Biochemist: The target is a bacterial DUF86 domain-containing protein: MDAAVIRRKLGHIIASLDGLRPIADLSLVEYRAHFYERKAAERILQEAIEAALDINAHLIAEDGGEIPEDYYGGFVRIGQMGIVGVGLADSLAPSAGLRNRLVHEYEALDDAKVLRAIRTALEVYPRYVQAIEAHLTKAGL

The starting nanobody, numbered sequentially like the target, is: QLQLVESGGGLVQAGGSMRLSCAASRNIARDIVGWHRQAPGKQRELVAKIYDESTGYADSVKGRFTISRDNTKNTVYLQMNSLKVEDTAVYYCAASSYPDGPLYWGQGTQVTVSS

Computed backbone of the complex, before any changes:
Amino acid sequence: MDAAVIRRKLGHIIASLDGLRPIADLSLVEYRAHFYERKAAERILQEAIEAALDINAHLIAEDGGEIPEDYYGGFVRIGQMGIVGVGLADSLAPSAGLRNRLVHEYEALDDAKVLRAIRTALEVYPRYVQAIEAHLTKAGL
Amino acid sequence: QLQLVESGGGLVQAGGSMRLSCAASRNIARDIVGWHRQAPGKQRELVAKIYDESTGYADSVKGRFTISRDNTKNTVYLQMNSLKVEDTAVYYCAASSYPDGPLYWGQGTQVTVSS
Repeated sequence: MDAAVIRRKLGHIIASLDGLRPIADLSLVEYRAHFYERKAAERILQEAIEAALDINAHLIAEDGGEIPEDYYGGFVRIGQMGIVGVGLADSLAPSAGLRNRLVHEYEALDDAKVLRAIRTALEVYPRYVQAIEAHLTKAGL
Repeated sequence: QLQLVESGGGLVQAGGSMRLSCAASRNIARDIVGWHRQAPGKQRELVAKIYDESTGYADSVKGRFTISRDNTKNTVYLQMNSLKVEDTAVYYCAASSYPDGPLYWGQGTQVTVSS
């Protein structure tokens, strides 16, 4: 496993979270009023989730178990592997569905739900980053 | 929708080598791709997995089989060396596609290792 590749993706998640923080401070009314900030936030959130999905795939590929059916199952697997806590894995797994909506929806997203998802991401993704880094450190990487 | 087509199977003598190919109908750089095999009367078993440069192998094939990919051709390879009669099976390519849900499977290619 190339820990440098994984650490670069962790850096991308951290940068994404930093970019989302000012947006999370907006009220829903303010969020709706700022078109370019909304589109930037949607993209930044998508990219953070995709970086985590990529890290999960690297870890799963080297595991002895079967291939998960989808990205949701990938988060569950990371929890089963003990790399993240099972509760944290359960909190992260819905990110797969969120990423799918962000990629495939060119029509209006539910802005209230997206803003709430940004705030949730700022709570759970720092813990994901910490857990992945701890995993790499334990492996001497 | 993802379609996977295996090729490269056939008859080979024990101790020989063979390379299988799995051609995908689209870019699979973001998929976990694997090779499975099913011998007659046996359950299908994982042989190897790949994502980017990360790889994993079943213990029975470590050191003899190598999985690799060429993203410019949307193709994943299984290089099989030091083949044994017990490697005789139908070999299937599988990929976990996001966001499309379940694993996609190829139709399989027969590998027969004769003594």

Structural biologist: All structures and binding changes here are computed predictions, not measurements.

Biochemist: Does arginine in place of Pro102, in CDR3, make the nanobody a weaker binder?

Structural biologist: No, it is predicted to be stronger, and becomes the running best. Proline only grazes target Glu69, and arginine grazes Glu69 and Asp70. The gains lie elsewhere: binder Arg30 forms a salt bridge with target Glu50, while binder Tyr98 and the Pro99 backbone hydrogen-bond to target Arg99. Removing proline may let the loop settle differently.

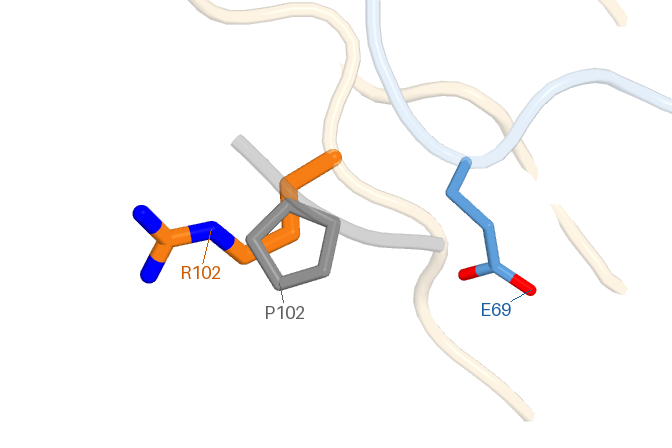
Arginine (orange) in place of Pro102 (gray, overlaid), with target Glu69 (blue). Only one of the repeated predictions is pictured each time, with dashes for its possible hydrogen bonds; the description keeps to bonds found in a majority of the models.

Biochemist: How does binding fare with glycine in place of Arg30 and threonine in place of Ser54?

Structural biologist: Predicted binding is severely impaired, with no reliable pose. CDR1's Arg30 pairs with target Glu50, while CDR2's Ser54 hydrogen-bonds to target His58 and Glu62. Either the lost charge or threonine's extra methyl could be responsible.

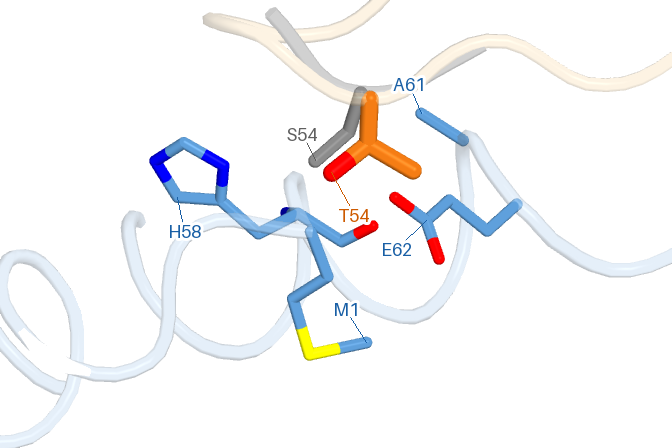
Threonine in place of Ser54, overlaid near target His58, Ala61 and Glu62.

Biochemist: Judge glycine in place of Tyr51: does binding drop?

Structural biologist: Yes, predicted binding drops sharply, and no convincing complex forms. This CDR2 tyrosine lies against target Asp54, Ala57 and His58 and hydrogen-bonds to Asp54. Glycine presumably leaves that helical surface uncovered.

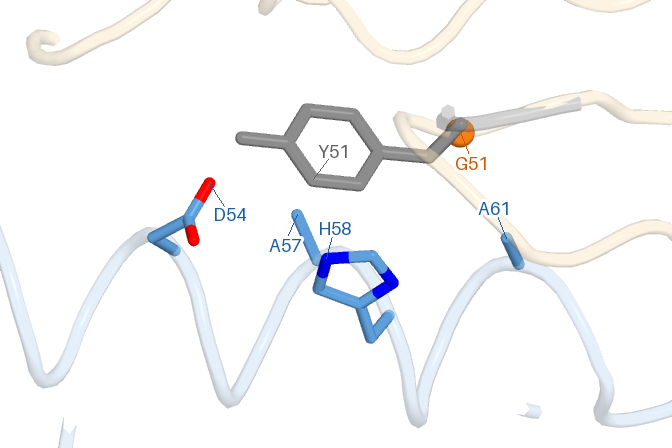
Glycine in place of Tyr51, overlaid near target Asp54, Ala57 and His58.

Biochemist: Consider leucine in place of Ile32, glycine in place of Tyr51 and threonine in place of Leu103. Do they raise, lower or preserve binding?

Structural biologist: They greatly lower predicted binding, leaving the pose uncertain. In the running best, Ile32 meets target Ala57, Ile60 and Ile67, and Leu103 meets target Ile67 and Glu69. Glycine at 51 is already damaging alone, so the other mutations cannot be judged.

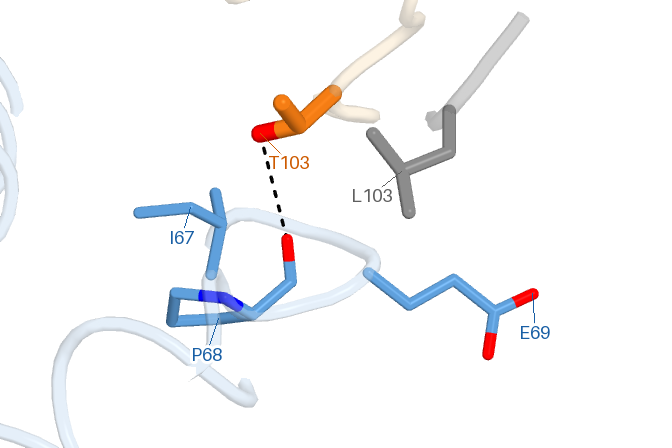
Threonine in place of Leu103, with target Ile67, Pro68 and Glu69.

Biochemist: Does lysine in place of Gly34 weaken binding?

Structural biologist: Yes, it is predicted to be far weaker, without a dependable pose. This CDR1 glycine just brushes target Ile67. A long, charged side chain probably fits poorly beside that hydrophobic residue.

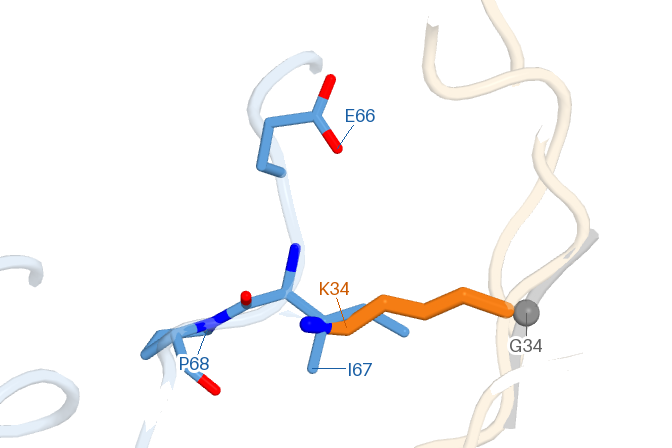
Lysine in place of Gly34, overlaid near target Glu66, Ile67 and Pro68.

Biochemist: Characterise the candidate with phenylalanine in place of Tyr51 and aspartate in place of Gly101.

Structural biologist: Predicted binding is greatly improved, and both mutations carry forward. Phenylalanine keeps the ring's packing but loses the hydrogen bond to target Asp54. In CDR3, where glycine makes only glancing contact, Asp101 rests against target Asp70, Tyr71 and Asn100, hydrogen-bonding to Asn100 and the Tyr71 backbone. That plausibly drives the gain, though neither mutation is isolated. Meanwhile, binder Arg30 switches its salt bridge from target Glu50 to Asp54.

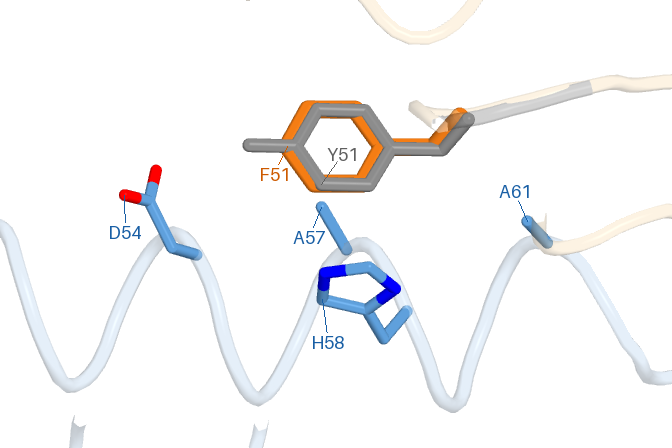
Phenylalanine in place of Tyr51, with target Asp54, Ala57 and His58.

Biochemist: With threonine in place of Val33, alanine in place of Gly56 and asparagine in place of Ser97, does binding drop?

Structural biologist: Yes, steeply in the prediction, and none of the new residues holds a steady contact. Binder Val33 and Ser97 only skim the target, whereas Gly56 makes a backbone hydrogen bond with target Ala61. That disappears, as does binder Lys49's salt bridge to target Asp63. Alanine may disturb the CDR2 backbone, but the blame could be shared.

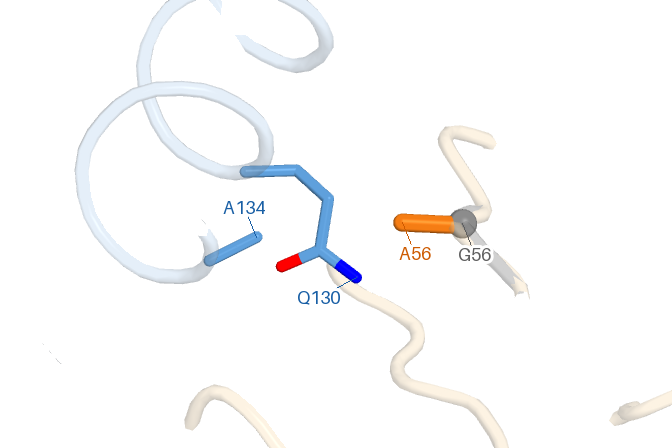
Alanine in place of Gly56, with the earlier binder overlaid, near target Gln130 and Ala134.

Biochemist: Do serine in place of Asp52 and glycine in place of Arg102 raise, lower or preserve binding?

Structural biologist: They lower modelled binding drastically, with no trustworthy pose. Binder Asp52 leans on target His58, while Arg102 hardly reaches target Glu69. Losing a carboxylate beside histidine could matter, as could loosening CDR3.

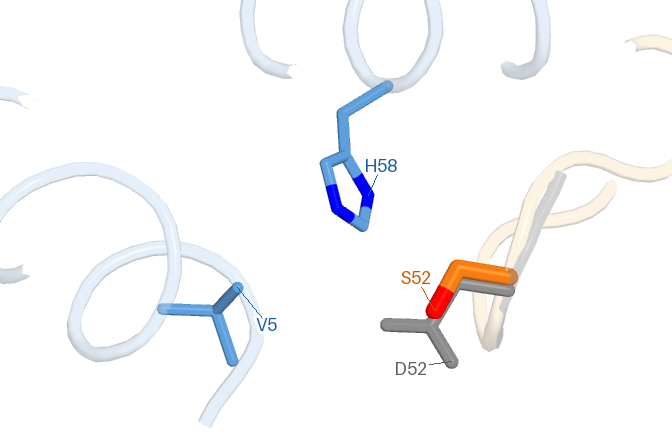
Serine in place of Asp52, overlaid near target Val5 and His58.

Biochemist: Do arginine in place of Gly34 and phenylalanine in place of Tyr98 make a weaker binder?

Structural biologist: Yes, far weaker by prediction, with no settled placement. Phenylalanine lacks the hydroxyl that bonds to target Glu50. However, arginine may crowd target Ile67, as suspected for lysine, so the hydroxyl's worth remains unclear.

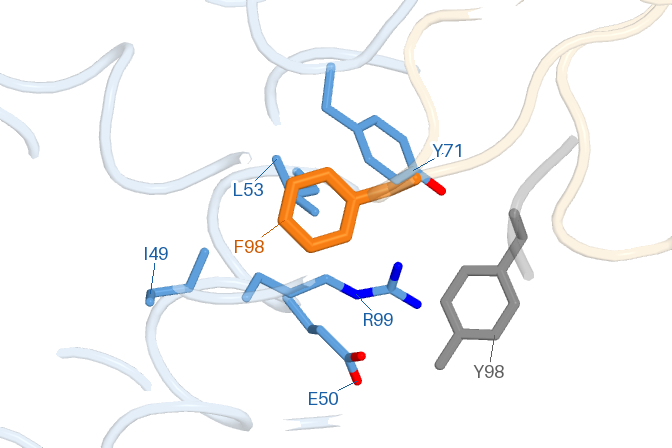
Phenylalanine in place of Tyr98, overlaid near target Glu50, Tyr71 and Arg99.

Biochemist: What is the outcome of glycine in place of Phe51?

Structural biologist: Badly impaired binding is predicted, without a credible pose. The ring's packing against target Asp54, Ala57 and His58 is removed. Since phenylalanine has no hydroxyl to lose, the ring itself appears to be what counts.

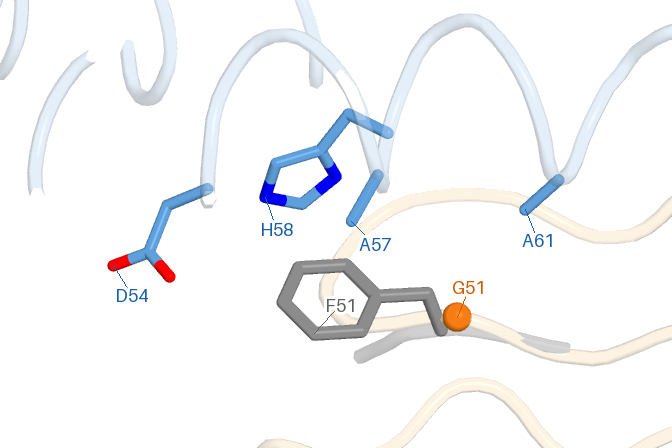
Glycine in place of Phe51, overlaid near target Asp54, Ala57 and His58.

Biochemist: Judge tyrosine in place of Phe51, aspartate in place of Glu53 and leucine in place of Ser96: does binding drop?

Structural biologist: No, predicted binding climbs, making this the running best. Tyrosine restores the hydrogen bond to target Asp54. Binder Asp53 brushes target Met1, Asp2 and His58, where glutamate has no stable contact. In CDR3, serine's faint contact with target Ile67 and Pro68 gives way to leucine packing against Asp70 and Tyr71. Binder Tyr98 also settles against that tyrosine, although Arg30 loses its salt bridge. Better cover of target Tyr71 and the restored bond may both help.

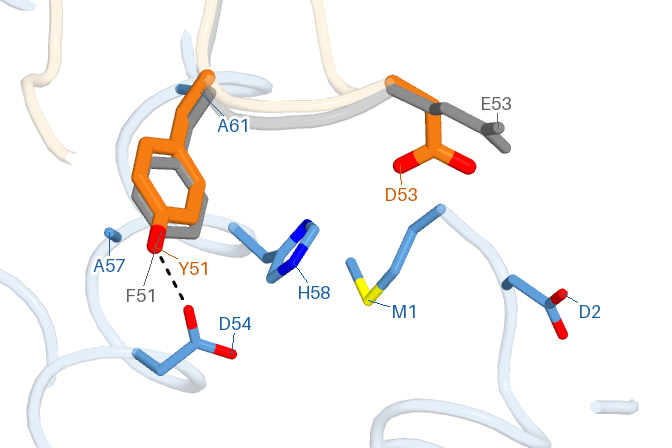
Tyrosine in place of Phe51 and aspartate in place of Glu53, with target Met1, Asp2, Asp54 and His58.

Biochemist: Consider tyrosine in place of Val33, glutamine in place of Asp52 and tyrosine in place of Leu96. Is binding raised, lowered or preserved?

Structural biologist: Greatly lowered, the prediction says, with no clear docking. Binder Val33 skims target Ile67, Asp52 meets target His58, and Leu96 fits against target Asp70 and Tyr71. Two bulky rings may overcrowd the target loop, though losing aspartate could also contribute.

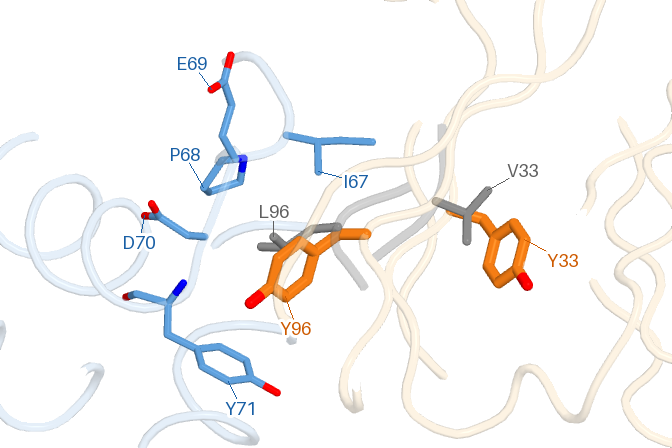
Tyrosines in place of Leu96 and Val33, with target Ile67, Asp70 and Tyr71.

Biochemist: Do valine in place of Ile32 and isoleucine in place of Leu96 weaken binding?

Structural biologist: Yes, computed binding is much weaker. Valine loses Ile32's hold on the target's hydrophobic Ala57, Ile60 and Ile67. Residue 96 leaves target Asp70 and Tyr71 and merely grazes Lys39, suggesting a displaced nanobody. Side-chain length, branching or both may matter.

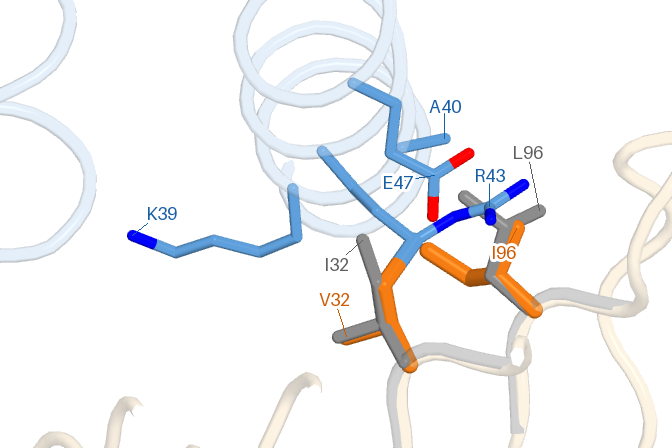
Isoleucine in place of Leu96 and valine in place of Ile32, with the earlier binder overlaid, near target Lys39 and Arg43.

Biochemist: Characterise binding with lysine in place of Arg30.

Structural biologist: It is predicted to be essentially unchanged, so the running best keeps arginine. Both residues only brush target Tyr71, and by now there is no salt bridge to lose.

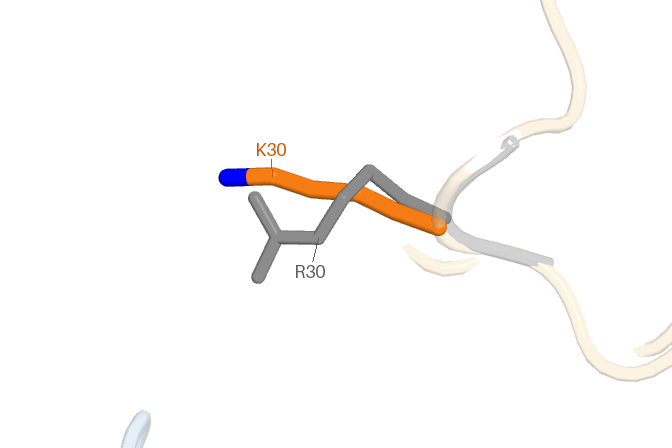
Lysine in place of Arg30, with no target residue close enough to draw.

Biochemist: Does binding drop with arginine in place of Thr55?

Structural biologist: No, predicted binding holds about steady, and threonine stays. Either CDR2 residue lightly touches target Ala61 and Glu62, and the added charge forms no salt bridge.

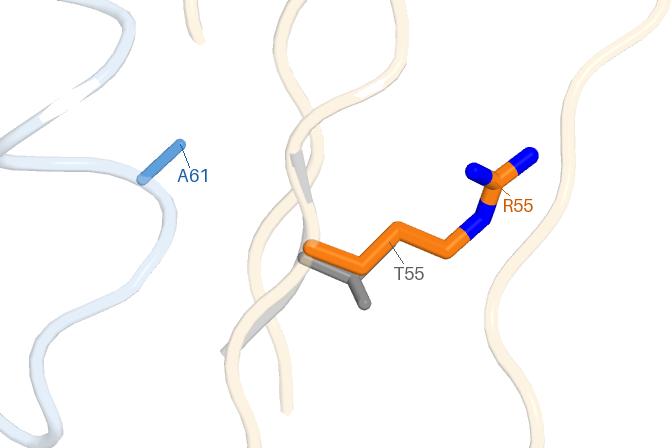
Arginine in place of Thr55, with target Ala61.

Biochemist: Consider leucine in place of Gly56, isoleucine in place of Leu96 and leucine in place of Asp101. Does binding rise, fall or hold?

Structural biologist: It falls heavily in the prediction, leaving no reliable pose. Three contact points change together: binder Gly56 at target Ala61, Leu96 at target Asp70 and Tyr71, and Asp101 at target Tyr71 and Asn100. Leucine cannot make aspartate's side-chain hydrogen bonds, but no single cause is separable.

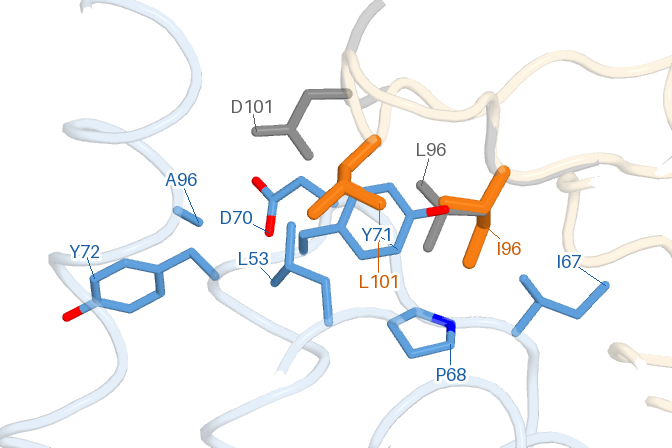
Leucine in place of Asp101 and isoleucine in place of Leu96, overlaid near target Asp70 and Tyr71.

Biochemist: Do threonine in place of Asp53, arginine in place of Pro99 and glycine in place of Arg102 make a weaker binder?

Structural biologist: No, expected binding is about the same, and the running best stands. All three positions make marginal contact at most, before and after. Tolerance of glycine at 102 hints that the earlier gain there reflects losing proline, and that serine at 52 is the likelier culprit in its pair, although the backgrounds differ.

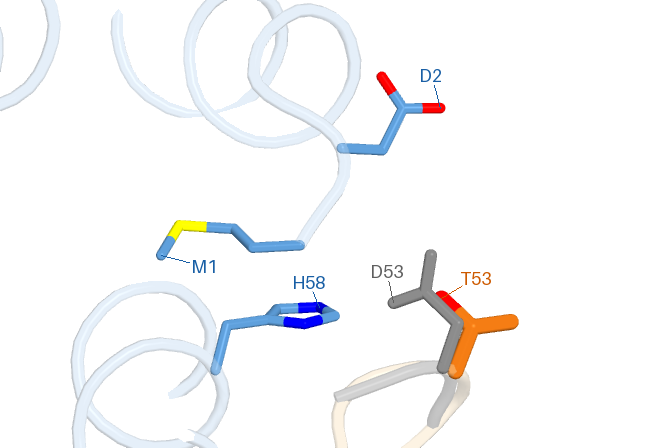
Threonine in place of Asp53, with target Met1, Asp2 and His58.

Biochemist: Which candidate is best overall?

Structural biologist: The one differing from the start by Asp53, Leu96, Asp101 and Arg102, with far better predicted binding and a confidently modelled interface: QLQLVESGGGLVQAGGSMRLSCAASRNIARDIVGWHRQAPGKQRELVAKIYDDSTGYADSVKGRFTISRDNTKNTVYLQMNSLKVEDTAVYYCAALSYPDDRLYWGQGTQVTVSS

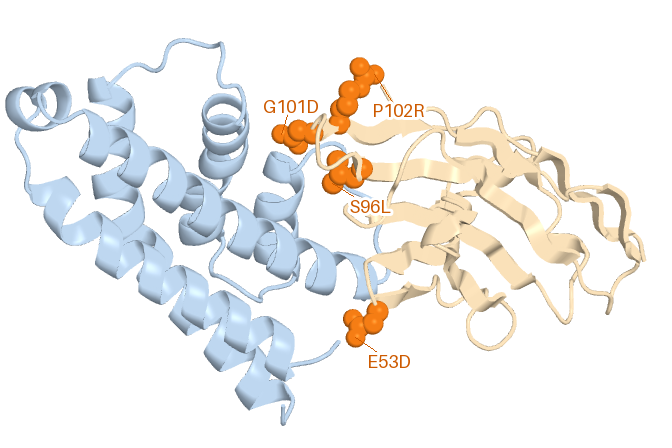
The final complex, with the target pale blue, the binder pale orange and mutated side chains as orange spheres.

Biochemist: What does this target want from a binder?

Structural biologist: Along the target helix spanning Asp54 to Glu62, the predictions favor an aromatic ring at binder position 51 and hydrophobic Ile32, alongside Asp52 and the small, hydrogen-bonding Ser54 and Gly56. Binder Lys49 bonds to the target backbone and Asp63, while binder His36, Leu46 and Leu103 cover the following loop. Around target Tyr71, they favor leucine at 96 for packing, with tyrosine at 98 and aspartate at 101 adding hydrogen bonds.

They most clearly disfavor removing the ring at 51 or putting a long, positive side chain at 34. Enlarging Gly56, replacing Asp52, or using isoleucine or tyrosine at 96 also looks risky, though that evidence comes only from combined mutations.